Designing a nanobody against a 2OG-Fe(II) oxygenase

A strand methionine, with hydrophobic and acidic residues nearby, marks this site on a 2OG-Fe(II) oxygenase from Enterobacteriaceae. All structures and binding outcomes here are computed, not measured.

Target: MVAHKLISGDKIKIHNDFIEGQESHRILFHFNKNWKEENGGYFMIFSKDEPESLEKIIPPLHGSVQGFEISQNSHHAVSQVYDFERYTVIYSFYRKGNENI

Starting nanobody: QVQLVESVGGLVQPGDSLRLSCAASGPYFSNLYMAWFRQVPGKEREFVSHIDRDGSTNYADSVEGRFTISRDSAKRTVYLQMNTLAPEDTAAYYCAAGFNLDTPLTKPKDYYSWGQGTLVTVSS

This is the structural model for those sequences.
Amino acid sequence: MVAHKLISGDKIKIHNDFIEGQESHRILFHFNKNWKEENGGYFMIFSKDEPESLEKIIPPLHGSVQGFEISQNSHHAVSQVYDFERYTVIYSFYRKGNENI
Amino acid sequence: QVQLVESVGGLVQPGDSLRLSCAASGPYFSNLYMAWFRQVPGKEREFVSHIDRDGSTNYADSVEGRFTISRDSAKRTVYLQMNTLAPEDTAAYYCAAGFNLDTPLTKPKDYYSWGQGTLVTVSS
């Protein structure tokens, strides 16, 4: 379990987090009371490592949960945060036989 | 998904001015980079200008000083004021929207949503 915080000006570029034999699934729990659209920090899902391939834009609403598989194709990003402190708790899961980090 | 609709372009004379607008509908407008690109048949889309949510602008060298990009958050609209138009400005103009994902935002692949395009013809 990892607690993660982004502040105004922070963003996360497109990446997939994939490492062979490591993390296989991730669950995000968002704790963002009073979040509003202009605060940004959207969780974004892409089909390729290219901005034009954006498929889903998910607001980090307080109490919301996103789960996804980590693979070579799990391209995702977080849009820039504005005037807010964006909190997420991250749970990492591993296929049977892998060590936790 | 944001939807973008450009205003009608036009046929103008060299030295004339023209203002294009692009109306955005859908979520996220307050977080988007907005841009104008243009395309001459047989060529790739060329960067013209972009504007971030805070009003910071960038221009292609070929239009800097003549073109001005602006945005109106209340009307959810981006504008391109084109002054001192020349025949080489004849093109289809496209409005585009994207997020800042650590790219320079000057290439078509940096943007995920596009308008239908509008033709501007400057007579030779």

Numbering runs sequentially along each chain, not by an antibody scheme. The methionine, target M44, initially meets F99 and L101 of the binder's CDR3 loop. Each step mutates the running best, and its mutations carry forward only where stated.

Q: What does N31W/K109R do to the starting nanobody?

A: Computed binding goes down sharply. In CDR1, W31 keeps the hydrogen bond to the target's E37 backbone and spreads from target Y42 across E37 to G40 and Y82. In CDR3, R109 adds a salt bridge to target E50. Tryptophan may be too bulky here, though the added contacts do not themselves explain the loss.

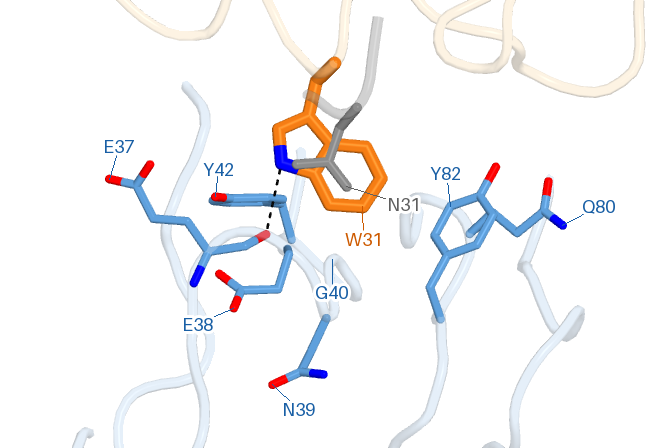
N31W beside target E37 to G40, Y42 and Y82, with the old side chain gray, the new one orange and target residues blue. The close-ups each come from a single predicted structure, whose polar contacts are dashed; the text goes by what most predictions agree on, which may be fewer bonds.

Q: How does Y28L/R53D fare?

A: It is expected to hurt. L28 in CDR1 retains the tyrosine's partners. In CDR2, D53 trades arginine's hydrogen bond to the target's E38 backbone for one to target Y82, and binder N31 loses its bond to target E37. A negative charge probably suits this acidic area poorly.

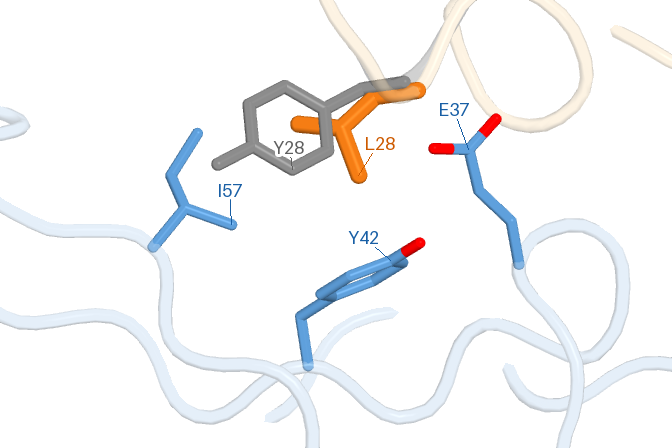
Y28L with target E37, Y42 and I57.

Q: What about N31H/D110I?

A: This design is predicted to bind much more weakly. H31 keeps its hydrogen bond and adds contact with target E37, E38 and Y82, while I110 in CDR3 settles against target P51. Again a ring at 31 accompanies a large loss, suggesting limited room.

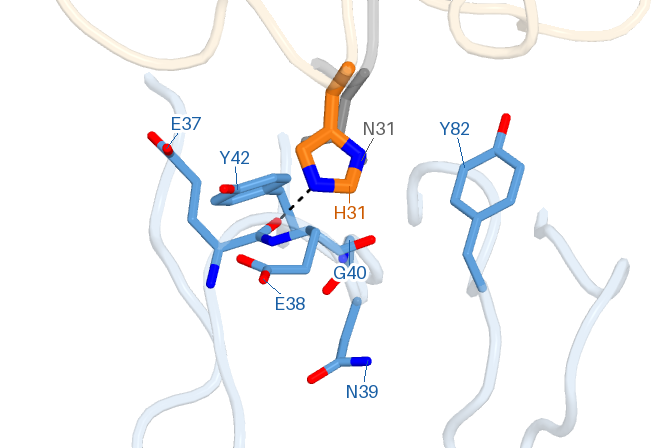
N31H with target E37 to G40, Y42 and Y82.

Q: What follows from D110Y/Y112W?

A: Computed binding goes down. Y110 leans on target P51, which binder L101 no longer reaches. W112, also in CDR3, holds target L54 and I57 but loses E52. The larger rings may shift how the loop sits.

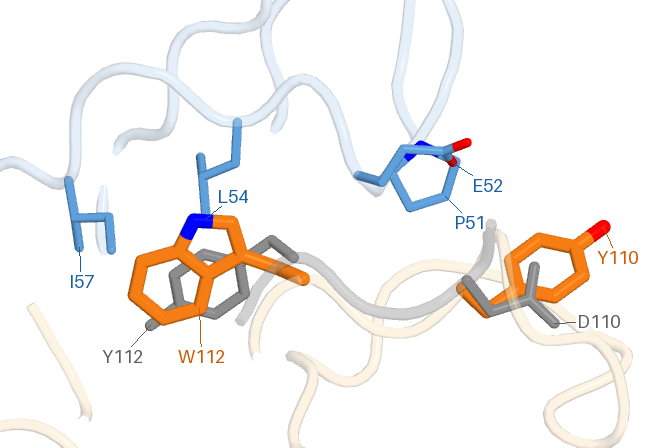
D110Y/Y112W with target P51, E52, L54 and I57.

Q: How does L101P/Y112F compare?

A: It is predicted to be deleterious. L101 rests against target I14, M44, F46 and P51, and proline gives up this whole hydrophobic patch, a plausible cause. F112 also loses target I57, so the cost may be shared.

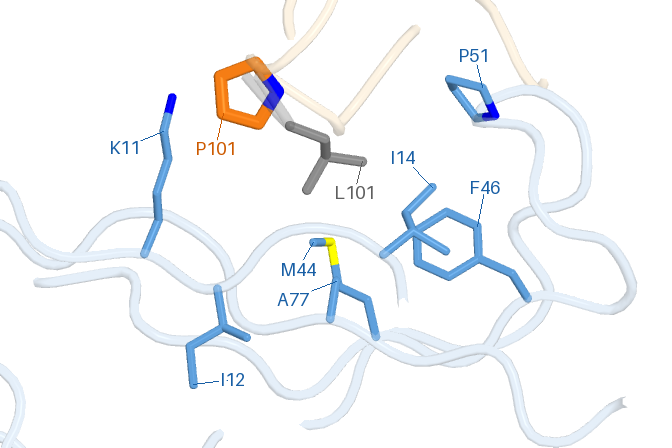
L101P with target K11, I14, M44, F46 and P51.

Q: What happens with R53W/D102W?

A: It is expected to hurt greatly. The tryptophans lie against target E38, I14 and P51, but R53's hydrogen bond to target E38 and D102's salt bridge to target K11 vanish. Binder K109 also loses its backbone bond to target E52. New hydrogen bonds to target Q80 and Y82 apparently cannot compensate.

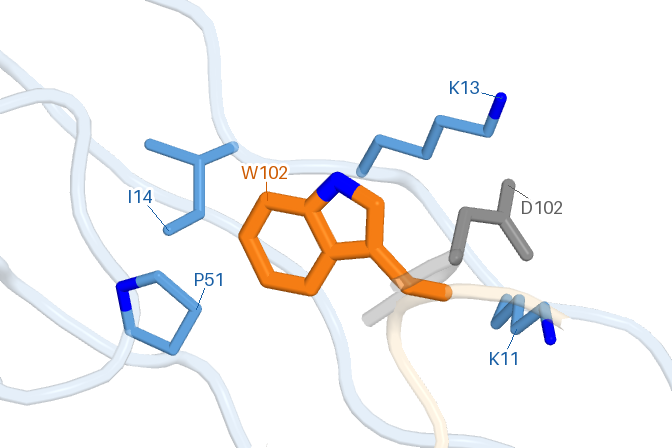
D102W with target K11, K13, I14 and P51.

Q: What is the effect of L101I/K107R?

A: The design is predicted to bind more tightly and becomes the running best. I101 keeps all of leucine's partners and adds target strand residues A77 and S79. Position 107 in CDR3 has no lasting contact before or after, so isoleucine's branching near the backbone is the likelier explanation, although it is not tested alone.

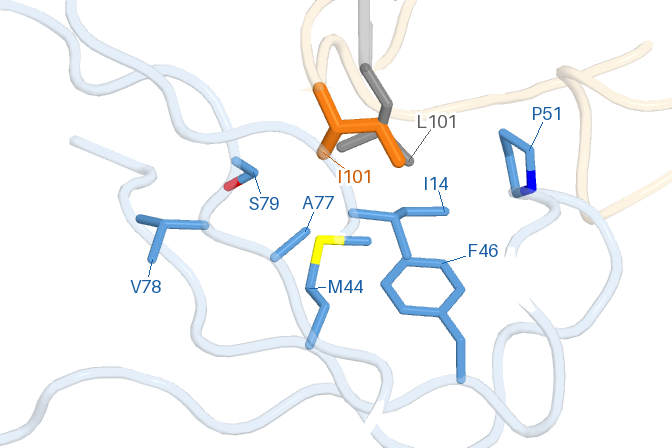
L101I with target I14, M44, F46, P51, A77 and S79.

Q: How does N100Y/P108Y fare?

A: Computed binding goes down. In CDR3, Y100 preserves the backbone pairing with target Q80 but lacks asparagine's additional hydrogen bond to it, which may matter. Position 108 only grazes target E52 either way.

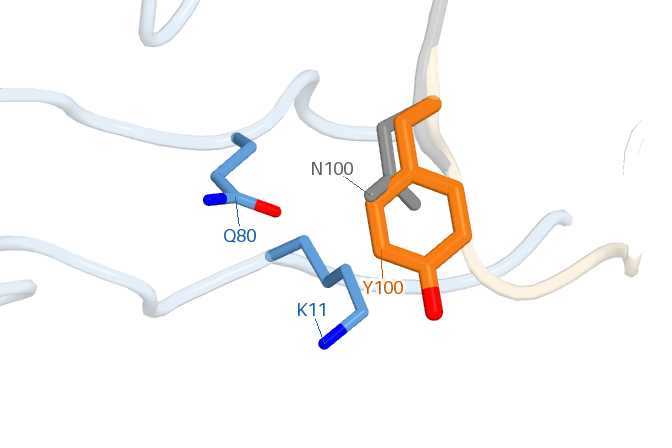
N100Y with target K11 and Q80.

Q: What does N31Q/F99G do?

A: It is predicted to be strongly deleterious. Beforehand, N31 bonds to the backbone of target E37 and G40, and F99 covers target Y42, M44, L54, I57 and S79. The mutant cannot be placed reliably, so its contacts are unknown. Removing the ring plausibly empties the middle of the interface.

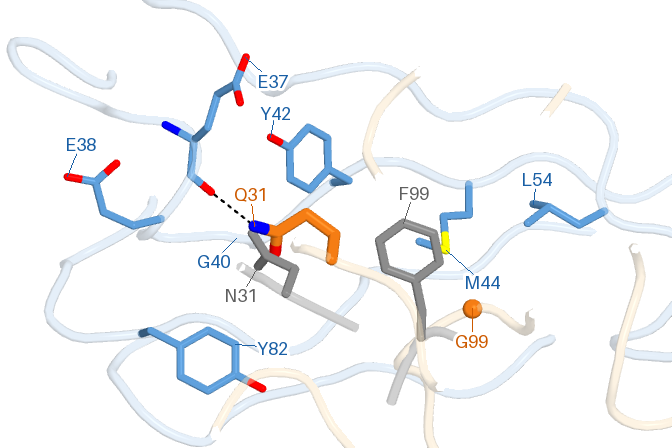
N31Q/F99G with target E37, G40, Y42, M44 and L54.

Q: And I101V/D102F?

A: Computed binding goes down steeply. The shorter V101 retains only target M44 and S79. F102 leaves target K11 and K13 for F46 and P51, previously covered by I101, and binder N100 loses its backbone pairing with target Q80. The phenylalanine may be drawing the loop out of position.

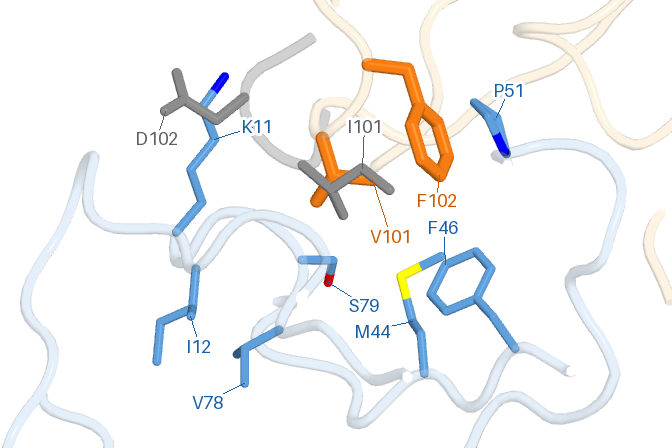
I101V/D102F with target K11, M44, F46, P51 and S79.

Q: What comes of N31T/N100Q?

A: It is expected to help, and both mutations join the running best. T31 gives up asparagine's hydrogen bonds and its contact with target Y42, resting instead on target E38 and Y82. Q100 keeps target K11 and the backbone pairing with Q80, with packing replacing the additional hydrogen bond. Y100 makes the same contacts in a losing step, so contacts alone do not explain this gain.

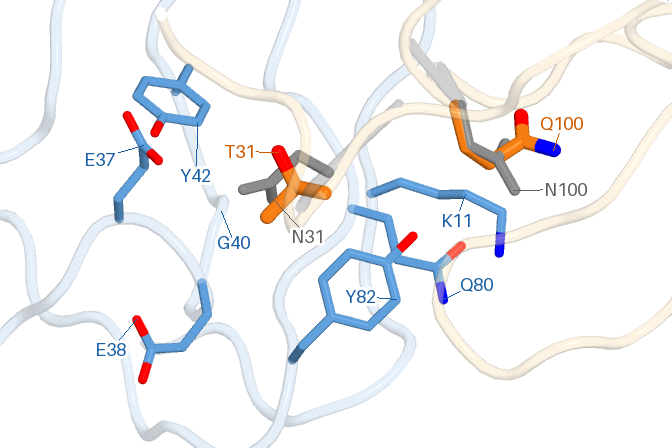
N31T/N100Q with target K11, E37, E38, Q80 and Y82.

Q: How does P27L/D110S compare?

A: It is predicted to bind more weakly. Before and after, position 27 in CDR1 only brushes target E37, and 110 only brushes P51. Binder D102 loses target K13, while binder R107 gains a salt bridge to target E50. These shifts offer no clear cause, though losing proline could loosen CDR1.

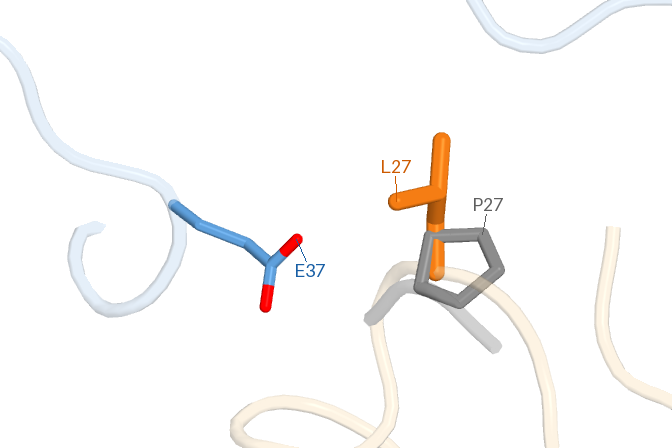
P27L with target E37.

Q: What happens with T31V/F99T?

A: It is expected to hurt badly. V31 keeps threonine's partners and adds target Y42, but T99 reaches only target M44, abandoning Y42, L54, I57 and S79. As with glycine, a small residue at 99 seems unable to span this surface.

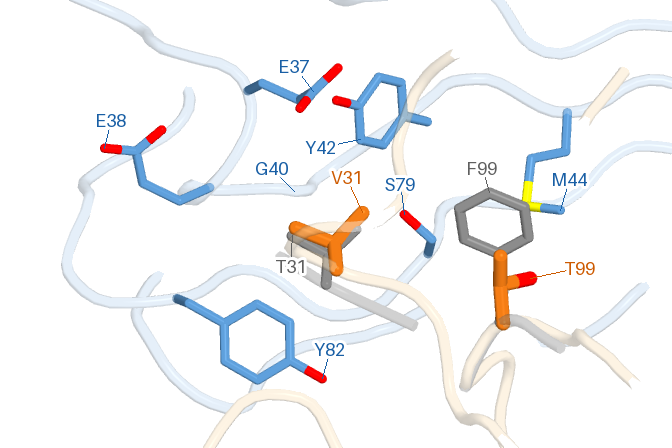
T31V/F99T with target E38, Y42, M44, S79 and Y82.

Q: What about S56N/F99Y?

A: Computed binding goes up, making this the running best. Y99 keeps every partner of phenylalanine, while position 56 in CDR2 makes no persistent contact in either form. Binder Y28 gains packing against target E37 and P59, and binder S30 against E37. Keeping the ring probably preserves the core, but neither mutation can be credited alone.

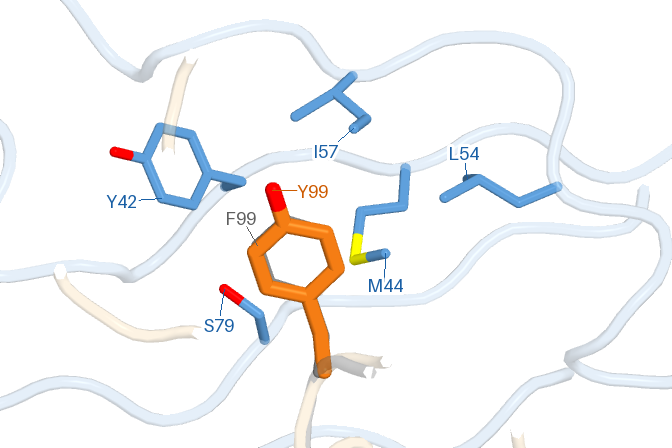
F99Y with target Y42, M44, L54, I57 and S79.

Q: What is the effect of R53N/Y111L?

A: It is predicted to be deleterious. In the running best, R53 bonds to the target's E38 backbone, lies against Y82 and forms a salt bridge with D83. The short, neutral N53 loses all of this, the likely cause, since position 111 in CDR3 hardly meets target E52 either way.

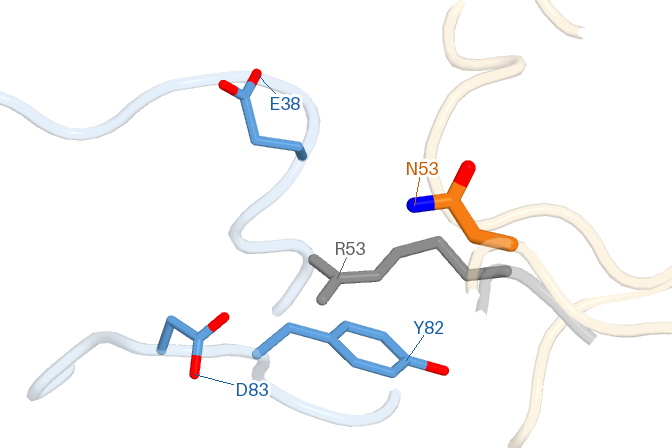
R53N with target E38, Y82 and D83.

Q: What does F29R/T31P do?

A: The design is predicted to bind far more weakly. Position 29 in CDR1 stays at the fringe of target E37, while P31 loses target E38 and Y82. Binder D54 also ends up near target D83, a like charge. Proline's rigidity or the loss of phenylalanine may reshape CDR1.

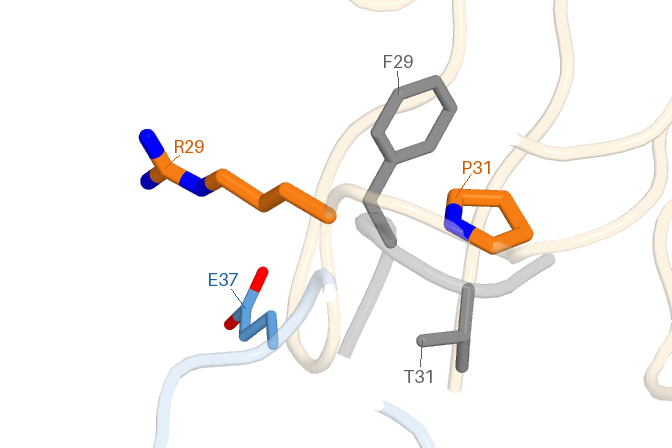
F29R/T31P with target E37, the old binder laid onto the new pose.

Q: Which design is best overall?

A: It carries N31T/S56N/F99Y/N100Q/L101I/K107R. Its interface is modelled with confidence, and it is predicted to bind much more tightly than the start.

Final nanobody: QVQLVESVGGLVQPGDSLRLSCAASGPYFSTLYMAWFRQVPGKEREFVSHIDRDGNTNYADSVEGRFTISRDSAKRTVYLQMNTLAPEDTAAYYCAAGYQIDTPLTRPKDYYSWGQGTLVTVSS

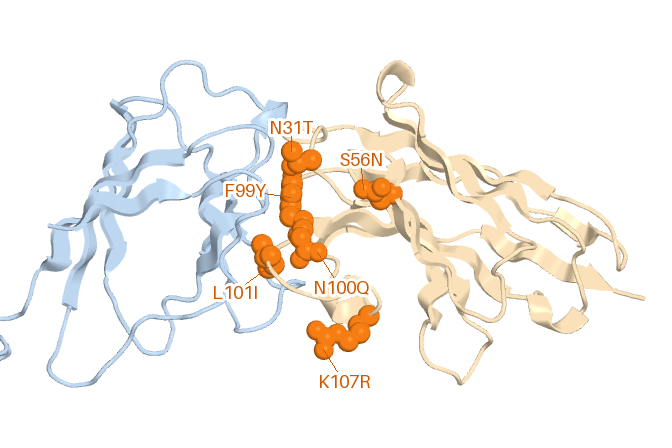
The final complex, with the target pale blue, the binder pale orange and side chains that differ from the start as orange spheres.

Q: What does this target want from a binder?

A: The predictions favor a hydrophobic CDR3 core around target M44, with an aromatic ring at binder 99, tyrosine in the best design, and isoleucine at 101. Beside it, they favor glutamine at 100, its backbone paired with target Q80, and aspartate at 102 near target K11 and K13. Binder K109 bonds through its backbone to target E52, and binder Y112 covers target E52 and L54. On the acidic side, they favor tyrosine at 28, a compact threonine at 31, and arginine at 53 reaching target E38 and D83.

Because mutations come in pairs, these preferences are inferences. The predictions argue against rings at 31, small residues at 99, proline or valine at 101, aromatics at 102, and replacing R53. Extra contact from a bulkier side chain is no assurance of better computed binding.